Interviewer: The starting design is a nanobody against a globin domain-containing protein from Planctomycetota, with each chain numbered sequentially rather than by an antibody scheme.

Target: MDINESVEAILSDKQVMCELFFRRFLEKHPEARQYFADADMTKQANFLTIALAIIEDHYEHEYRTTEHYLKVLGTRHRKWGIPVELYAPFRDCLLETMAEFHGDDWTEELAGQWRKAIDKATETMLEGYDHTYIY

Starting nanobody: QVQLVESGGGLVQAGGSLRLSCVVSGSTISDNSGGWYRQAPGKQRELVAAITSSGTTYYVDSVKGRFTISKDNAKKTVYLQMNSLKPEDTADYFCNLFIFSGGMRKVWGQGTQVTVSS

In silico complex, binder last:
Amino acid sequence: MDINESVEAILSDKQVMCELFFRRFLEKHPEARQYFADADMTKQANFLTIALAIIEDHYEHEYRTTEHYLKVLGTRHRKWGIPVELYAPFRDCLLETMAEFHGDDWTEELAGQWRKAIDKATETMLEGYDHTYIY
Amino acid sequence: QVQLVESGGGLVQAGGSLRLSCVVSGSTISDNSGGWYRQAPGKQRELVAAITSSGTTYYVDSVKGRFTISKDNAKKTVYLQMNSLKPEDTADYFCNLFIFSGGMRKVWGQGTQVTVSS
Repeated sequence: MDINESVEAILSDKQVMCELFFRRFLEKHPEARQYFADADMTKQANFLTIALAIIEDHYEHEYRTTEHYLKVLGTRHRKWGIPVELYAPFRDCLLETMAEFHGDDWTEELAGQWRKAIDKATETMLEGYDHTYIY
Repeated sequence: QVQLVESGGGLVQAGGSLRLSCVVSGSTISDNSGGWYRQAPGKQRELVAAITSSGTTYYVDSVKGRFTISKDNAKKTVYLQMNSLKPEDTADYFCNLFIFSGGMRKVWGQGTQVTVSS
């Protein structure tokens, strides 16, 4: 299974992926609960899986529109008051969740690809903390 | 259907104590995350305390050392013990439950008013 096939599998079962992730993330980081107080959790599942597809696409292609989306997302997180210190824990929970979700299909190679993709997207999003990007 | 009912609010003098209760019906709480929020007039709702399924807790800085969140899985109840109350603790207090199974959702209670007089 490569990173593209991983995205396809996640998109096919996004509710399960989202339930595993938010259970894990909010167990480890109960303070993050404040960022989801008013959120529609069905919309959060859709948003998370779309973000993963964009992260994969940014890793593969580096399109300027994808890059801009990630910068805008970073600015939105800053305006919501999400501290930069949550990005590494979020990544770690996401990788652990993907390992659980994919089971035997989760390899060291796939883990390495996702870590690189998420770290690359994080760097781009953090530009939205230093500068304001909007549509 | 899942319902949350808060109780234990009221009028109390500064320095006093109250214990809020949030009784959950229609679900268990052992595998779910609970929280207490508050909203003062003219302000946005803020997270006060949270407790995870495993019992890990969080408190906003303004209540640390004064407030204690806990749960009783057998009674399906989430508690907020509030000690050394201050006038700035005056707000509507809301219980919230994150239910992770069967389609992730949040459930809110109706709220209970806490008024702290000087």

How does it sit?

Designer: Every structure and outcome here is computed, with no binder made or assayed. The nanobody covers a mostly helical patch. Its CDR1 hydrogen-bonds to target R23 and R33, and CDR2 to target E27. CDR3 lays hydrophobic side chains against target F22, L26, F36 and M41, while framework residues meet target R33, Q34 and A37.

Interviewer: The first trial changes the binder's CDR3: F to W at position 98 and F to I at 100. F98 touches target L26 and F36, and F100 touches F22, R23 and L26. What happens?

Designer: A large predicted loss, with no reliable placement of the nanobody. Tryptophan may crowd the interface, or isoleucine may cover less than the ring did.

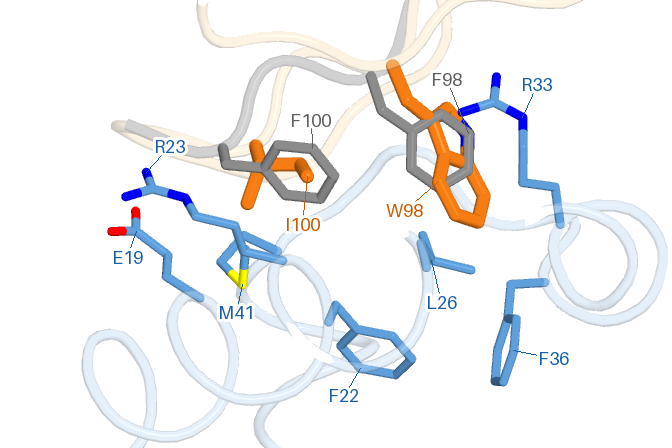
F to W at 98 and F to I at 100 near target F22, L26 and F36, with old side chains gray, new ones orange and target residues blue. These views use one predicted model apiece and draw its polar contacts as dashes; the discussion ignores those that don't recur across predictions.

Interviewer: What about G to Q at 34 in CDR1, with F to W at 100? G34's backbone hydrogen-bonds to target R33.

Designer: Predicted binding is greatly reduced, and the pose is uncertain. Both replacements add bulk, and either might not fit.

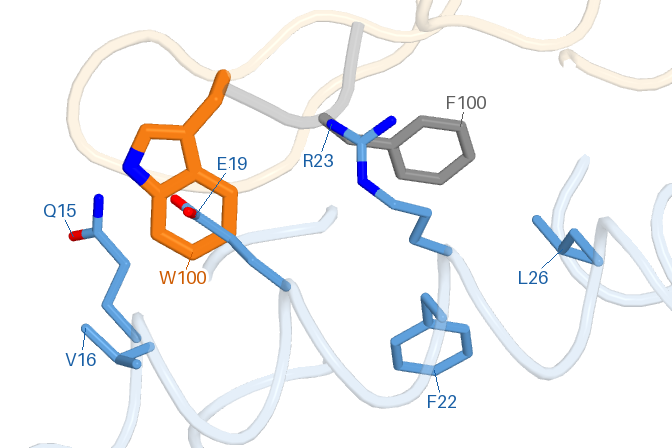
F to W at 100, overlaid on the earlier pose, near target F22, R23 and L26.

Interviewer: Take G to Y at 35 and T to Y at 52. G35 grazes target R33, while T52, in CDR2, hydrogen-bonds to E27 and touches P30.

Designer: That is predicted to be very damaging, leaving no dependable pose. Large rings may lack room where small residues sat.

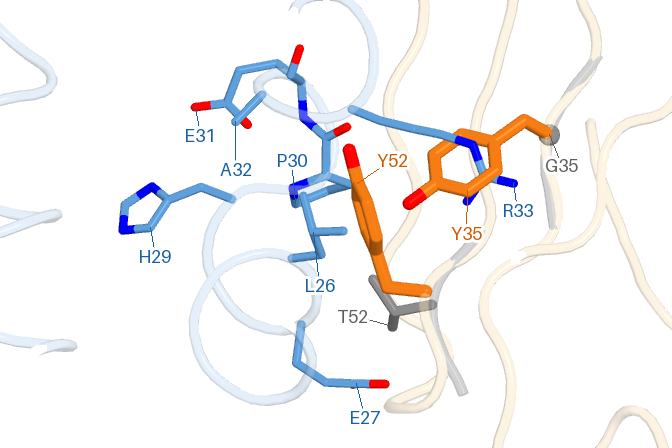
G to Y at 35 and T to Y at 52, overlaid on the earlier pose, near target E27, P30 and R33.

Interviewer: And D to N at 31 with Y to L at 58? D31's backbone bonds to target R23, and Y58 rests against P30 and E31.

Designer: The predicted loss is large, and the placement is unclear. Removing a negative charge near arginine could matter, as could removing a ring from against proline.

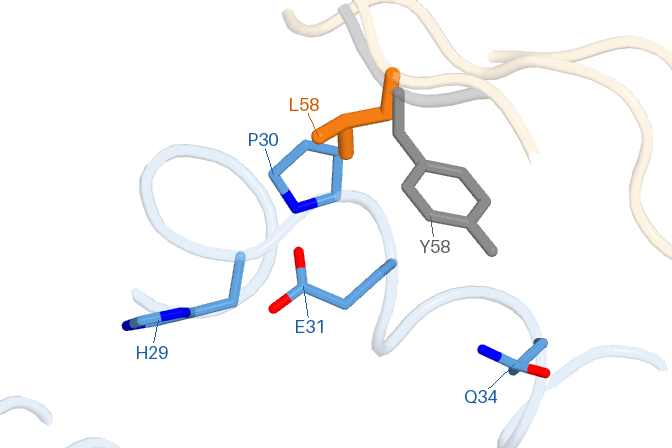
Y to L at 58, overlaid on the earlier pose, near target P30 and E31.

Interviewer: How about M to V at 104, in CDR3? M104 touches target F22 and M41, and its backbone bonds to E19.

Designer: It is predicted to be advantageous and becomes the running best. V104 lies against target E19, F22 and M41. Its backbone bond to E19 disappears, but binder G102 makes one instead. Compact, branched valine may steady the loop while keeping the hydrophobic contact.

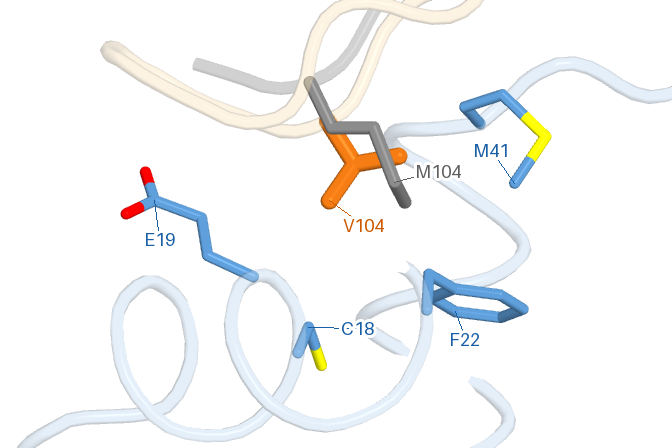
M to V at 104 near target E19, F22 and M41.

Interviewer: On that design, G to E at 34 and F to E at 100? G34 now only brushes target R33, and F100 still meets F22, R23 and L26.

Designer: Predicted binding is sharply reduced, with no trustworthy pose. Despite the nearby arginines, glutamate probably substitutes poorly for a ring against hydrophobic residues, though position 34 may contribute.

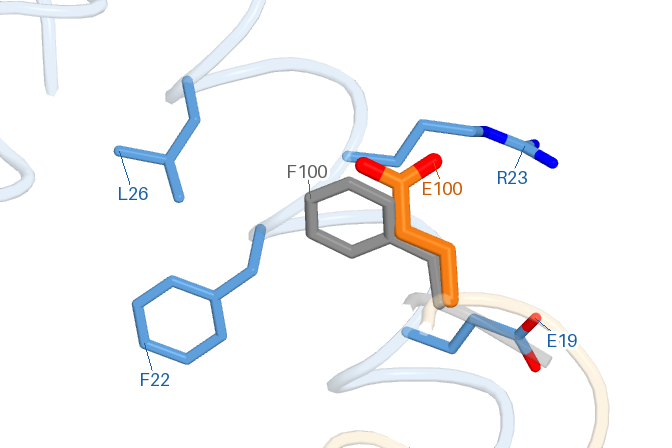
F to E at 100 near target F22, R23 and L26.

Interviewer: What of S to H at 54 and V to A at 104? S54, in CDR2, hydrogen-bonds to target E27, and V104 meets E19, F22 and M41.

Designer: A large predicted loss, without a clear placement. Histidine could disturb the bonding to E27, and alanine could leave a gap beside F22.

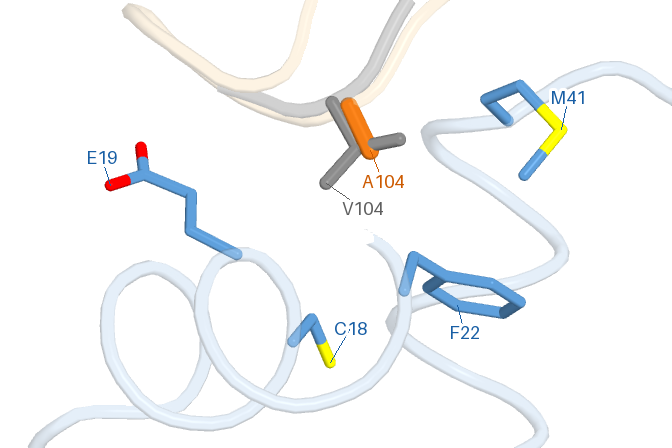
V to A at 104, overlaid on the earlier pose, near target F22 and M41.

Interviewer: Consider G to S at 103 with V to K at 104. G103's backbone bonds to target E19, which V104 also touches.

Designer: The pair is predicted to be strongly damaging, and the complex is poorly defined. The loop may need glycine's flexibility, or lysine's charge may sit badly against target F22 and M41.

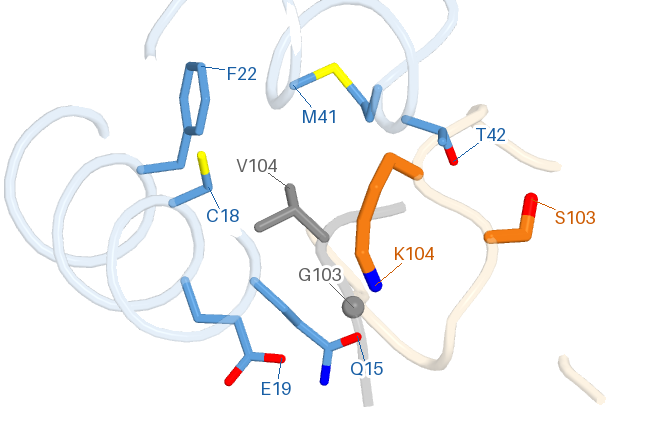
G to S at 103 and V to K at 104, overlaid on the earlier pose, near target E19, F22 and M41.

Interviewer: And F to S at 100 with V to P at 104, both of which contact target F22?

Designer: Predicted binding is much reduced, and no convincing pose emerges. Serine gives up the ring's surface, while proline may distort the loop.

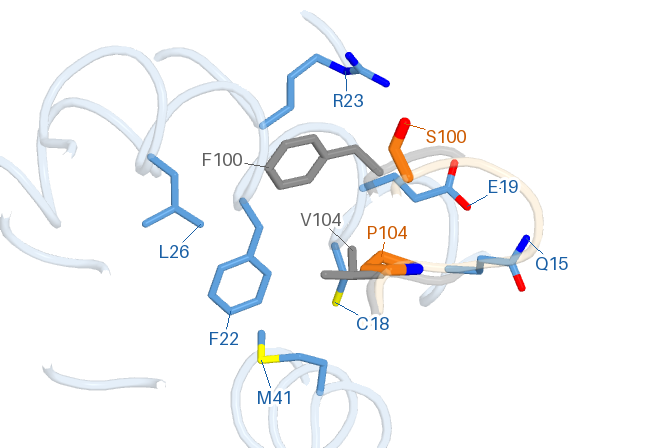
F to S at 100 and V to P at 104, overlaid on the earlier pose, near target F22, L26 and M41.

Interviewer: What about F to L at 98 and F to M at 100? F98 now touches target L26, R33 and M41, and F100 shares L26 with it.

Designer: The predicted loss is large, with the placement in doubt. Both positions stay hydrophobic, so shape probably matters for at least one.

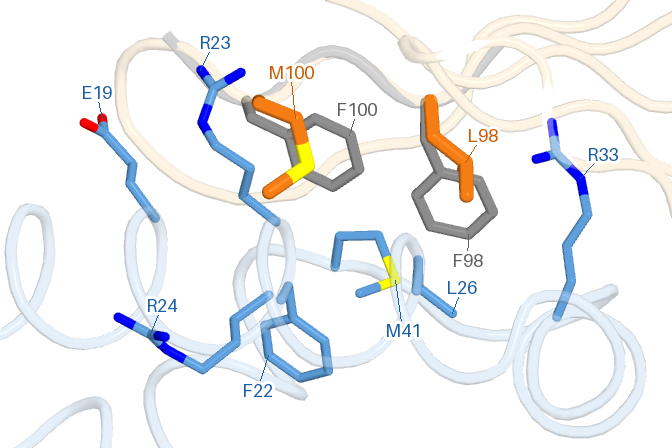
F to L at 98 and F to M at 100, overlaid on the earlier pose, near target F22, L26 and R33.

Interviewer: Take T to D at 52 alone. The threonine hydrogen-bonds to target E27 and rests against P30.

Designer: It is predicted to be damaging, though less severely. D52 puts a negative charge against E27, and repulsion is the likely cost. Binder S53 and S54 lose their backbone bonds to E27, and S33 its backbone bond to R33. New contacts from binder R45 and L47 to target Q34, and from A50 to R33, apparently do not compensate.

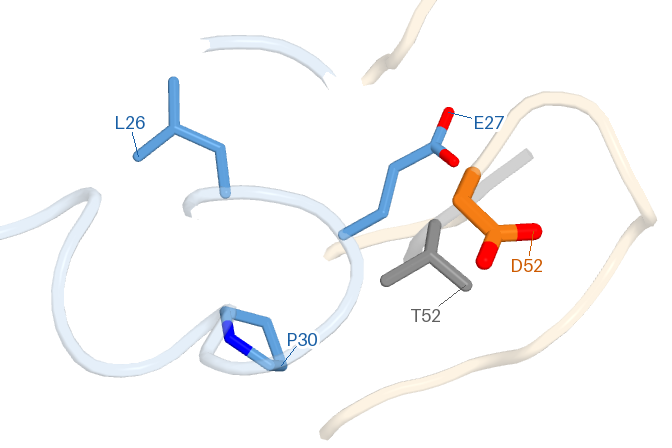
T to D at 52 near target E27 and P30.

Interviewer: And F to L at 100 alone, where the ring meets target F22, R23 and L26?

Designer: A large predicted loss, with no reliable pose. This isolates position 100 and suggests that hydrophobicity is not enough, since leucine lacks phenylalanine's broad, flat face.

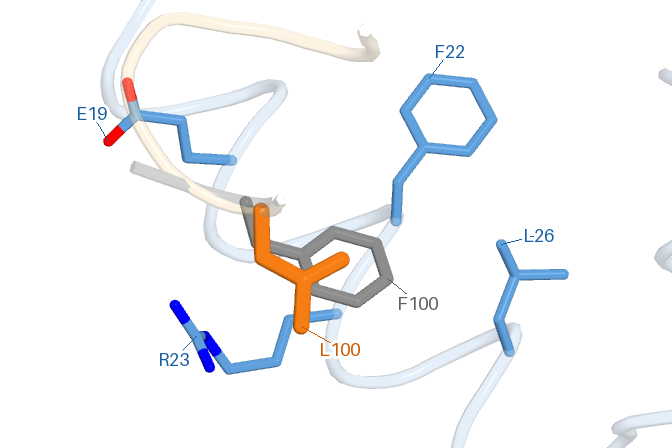
F to L at 100, overlaid on the earlier pose, near target F22, R23 and L26.

Interviewer: How does G to R at 34 fare? The glycine is in slight contact with target R33.

Designer: Predicted binding is greatly reduced. R34 also only grazes R33, while backbone bonds from binder D31 to target R23 and from N96 to R33 disappear, as does F100's contact with L26. Glutamine and glutamate here also accompanied losses, so I suspect bulk more than charge.

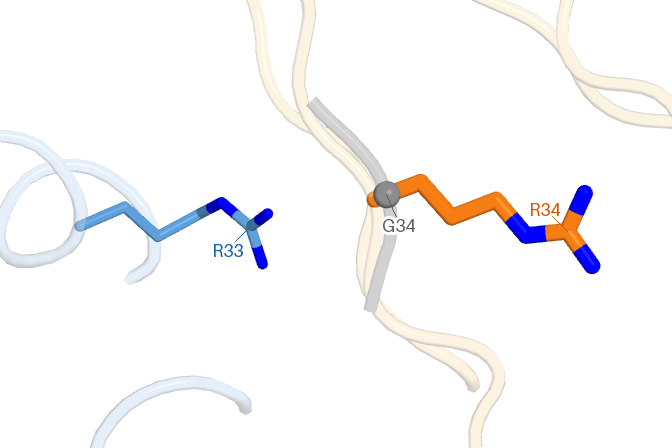
G to R at 34 near target R33.

Interviewer: What about F to Y at 100 with V to M at 104? Both current residues touch target F22.

Designer: That is predicted to be very damaging, and the pose is unresolved. Methionine was accommodated in the starting design, which points to tyrosine. Its hydroxyl may lack room or a bonding partner.

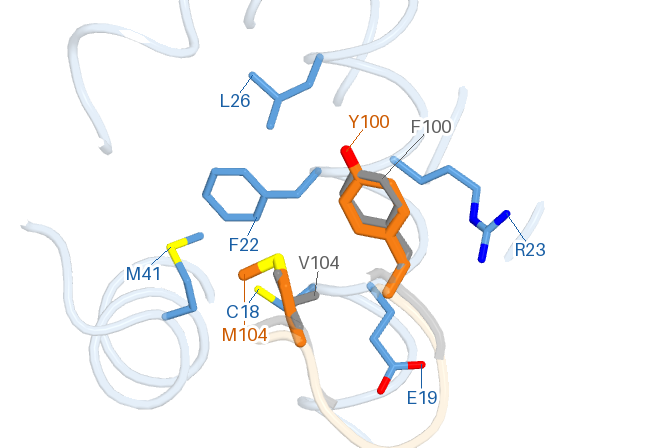
F to Y at 100 and V to M at 104 near target F22, L26 and M41.

Interviewer: Consider Y to F at 58 and K to N at 106. Y58 lies against target P30 and E31, and K106, in CDR3, bonds to the backbone of F36, A37 and A39.

Designer: Predicted binding is improved, making this the running best. F58 keeps the ring's contacts, suggesting the hydroxyl is dispensable. N106 bonds to the backbone of F36 and A37, and binder W108 gains a bond to A37's backbone, while N96 loses its backbone bond to R33. The shorter asparagine may let this edge settle closer, but neither replacement can be credited alone.

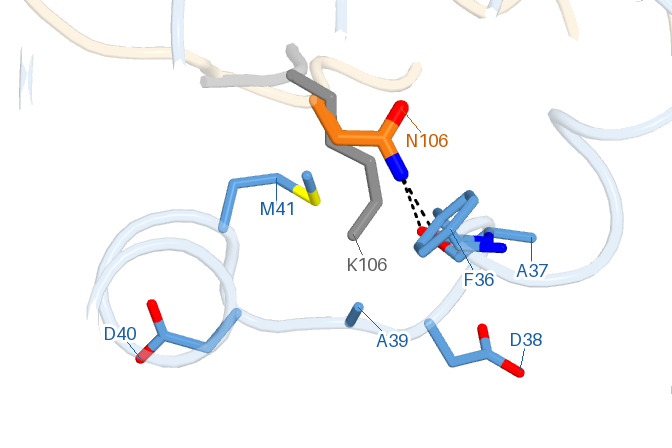
K to N at 106 near target F36, A37 and A39.

Interviewer: From there, N to D at 96 and F to I at 98? N96, in CDR3, hydrogen-bonds to target R33, and F98 touches L26, R33, F36 and M41.

Designer: A predicted gain, and the new running best. D96 forms a salt bridge with R33, while I98 keeps contact with L26 and R33. Binder N106 and W108 lose their bonds to the target backbone. Charge pairing plausibly outweighs those losses, although the replacements are not separated.

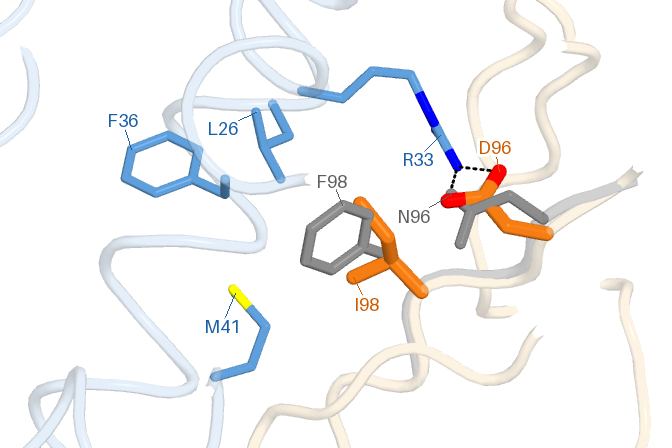
N to D at 96 and F to I at 98 near target L26 and R33.

Interviewer: And S to Q at 33 with V to E at 104? S33, in CDR1, hydrogen-bonds to target R33, and V104 touches C18, E19, F22 and M41.

Designer: Predicted binding is greatly reduced, with no credible placement. Glutamate would bring like charge toward E19 on a largely hydrophobic patch, and glutamine may be too long to bond as serine does.

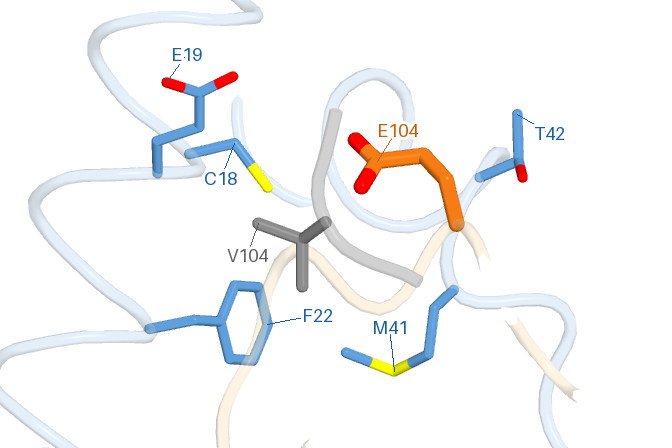
V to E at 104, overlaid on the earlier pose, near target E19, F22 and M41.

Interviewer: Which design is best overall?

Designer: The one carrying F58, D96, I98, V104 and N106. Its interface is confidently modelled, and its predicted binding is greatly improved over the start.

Final nanobody: QVQLVESGGGLVQAGGSLRLSCVVSGSTISDNSGGWYRQAPGKQRELVAAITSSGTTFYVDSVKGRFTISKDNAKKTVYLQMNSLKPEDTADYFCDLIIFSGGVRNVWGQGTQVTVSS

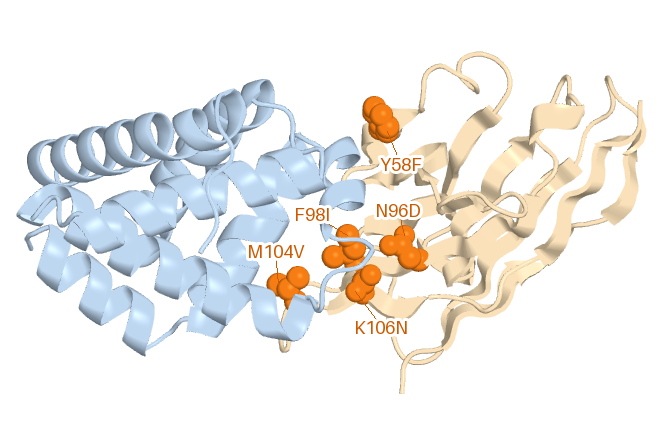
The whole final complex, with the target pale blue, the binder pale orange and side chains that differ from the start as orange spheres.

Interviewer: What does this target want from a binder?

Designer: The predictions favor phenylalanine at binder position 100, against target F22, R23 and L26, and valine at 104, against F22 and M41. They favor small polar residues at 52 to 54 around target E27, and glycines at 102 and 103 offering backbone bonds to E19. Around target R33, the best design has serine at 33, glycine at 34, aspartate at 96 and hydrophobic isoleucine at 98. It also keeps a ring at 58 against P30, with asparagine at 106 beside M41.

They disfavor replacing F100, even conservatively, adding bulk at 34, and placing negative charge beside E27. Charged residues at 104 also look unpromising, though that evidence comes only from paired replacements.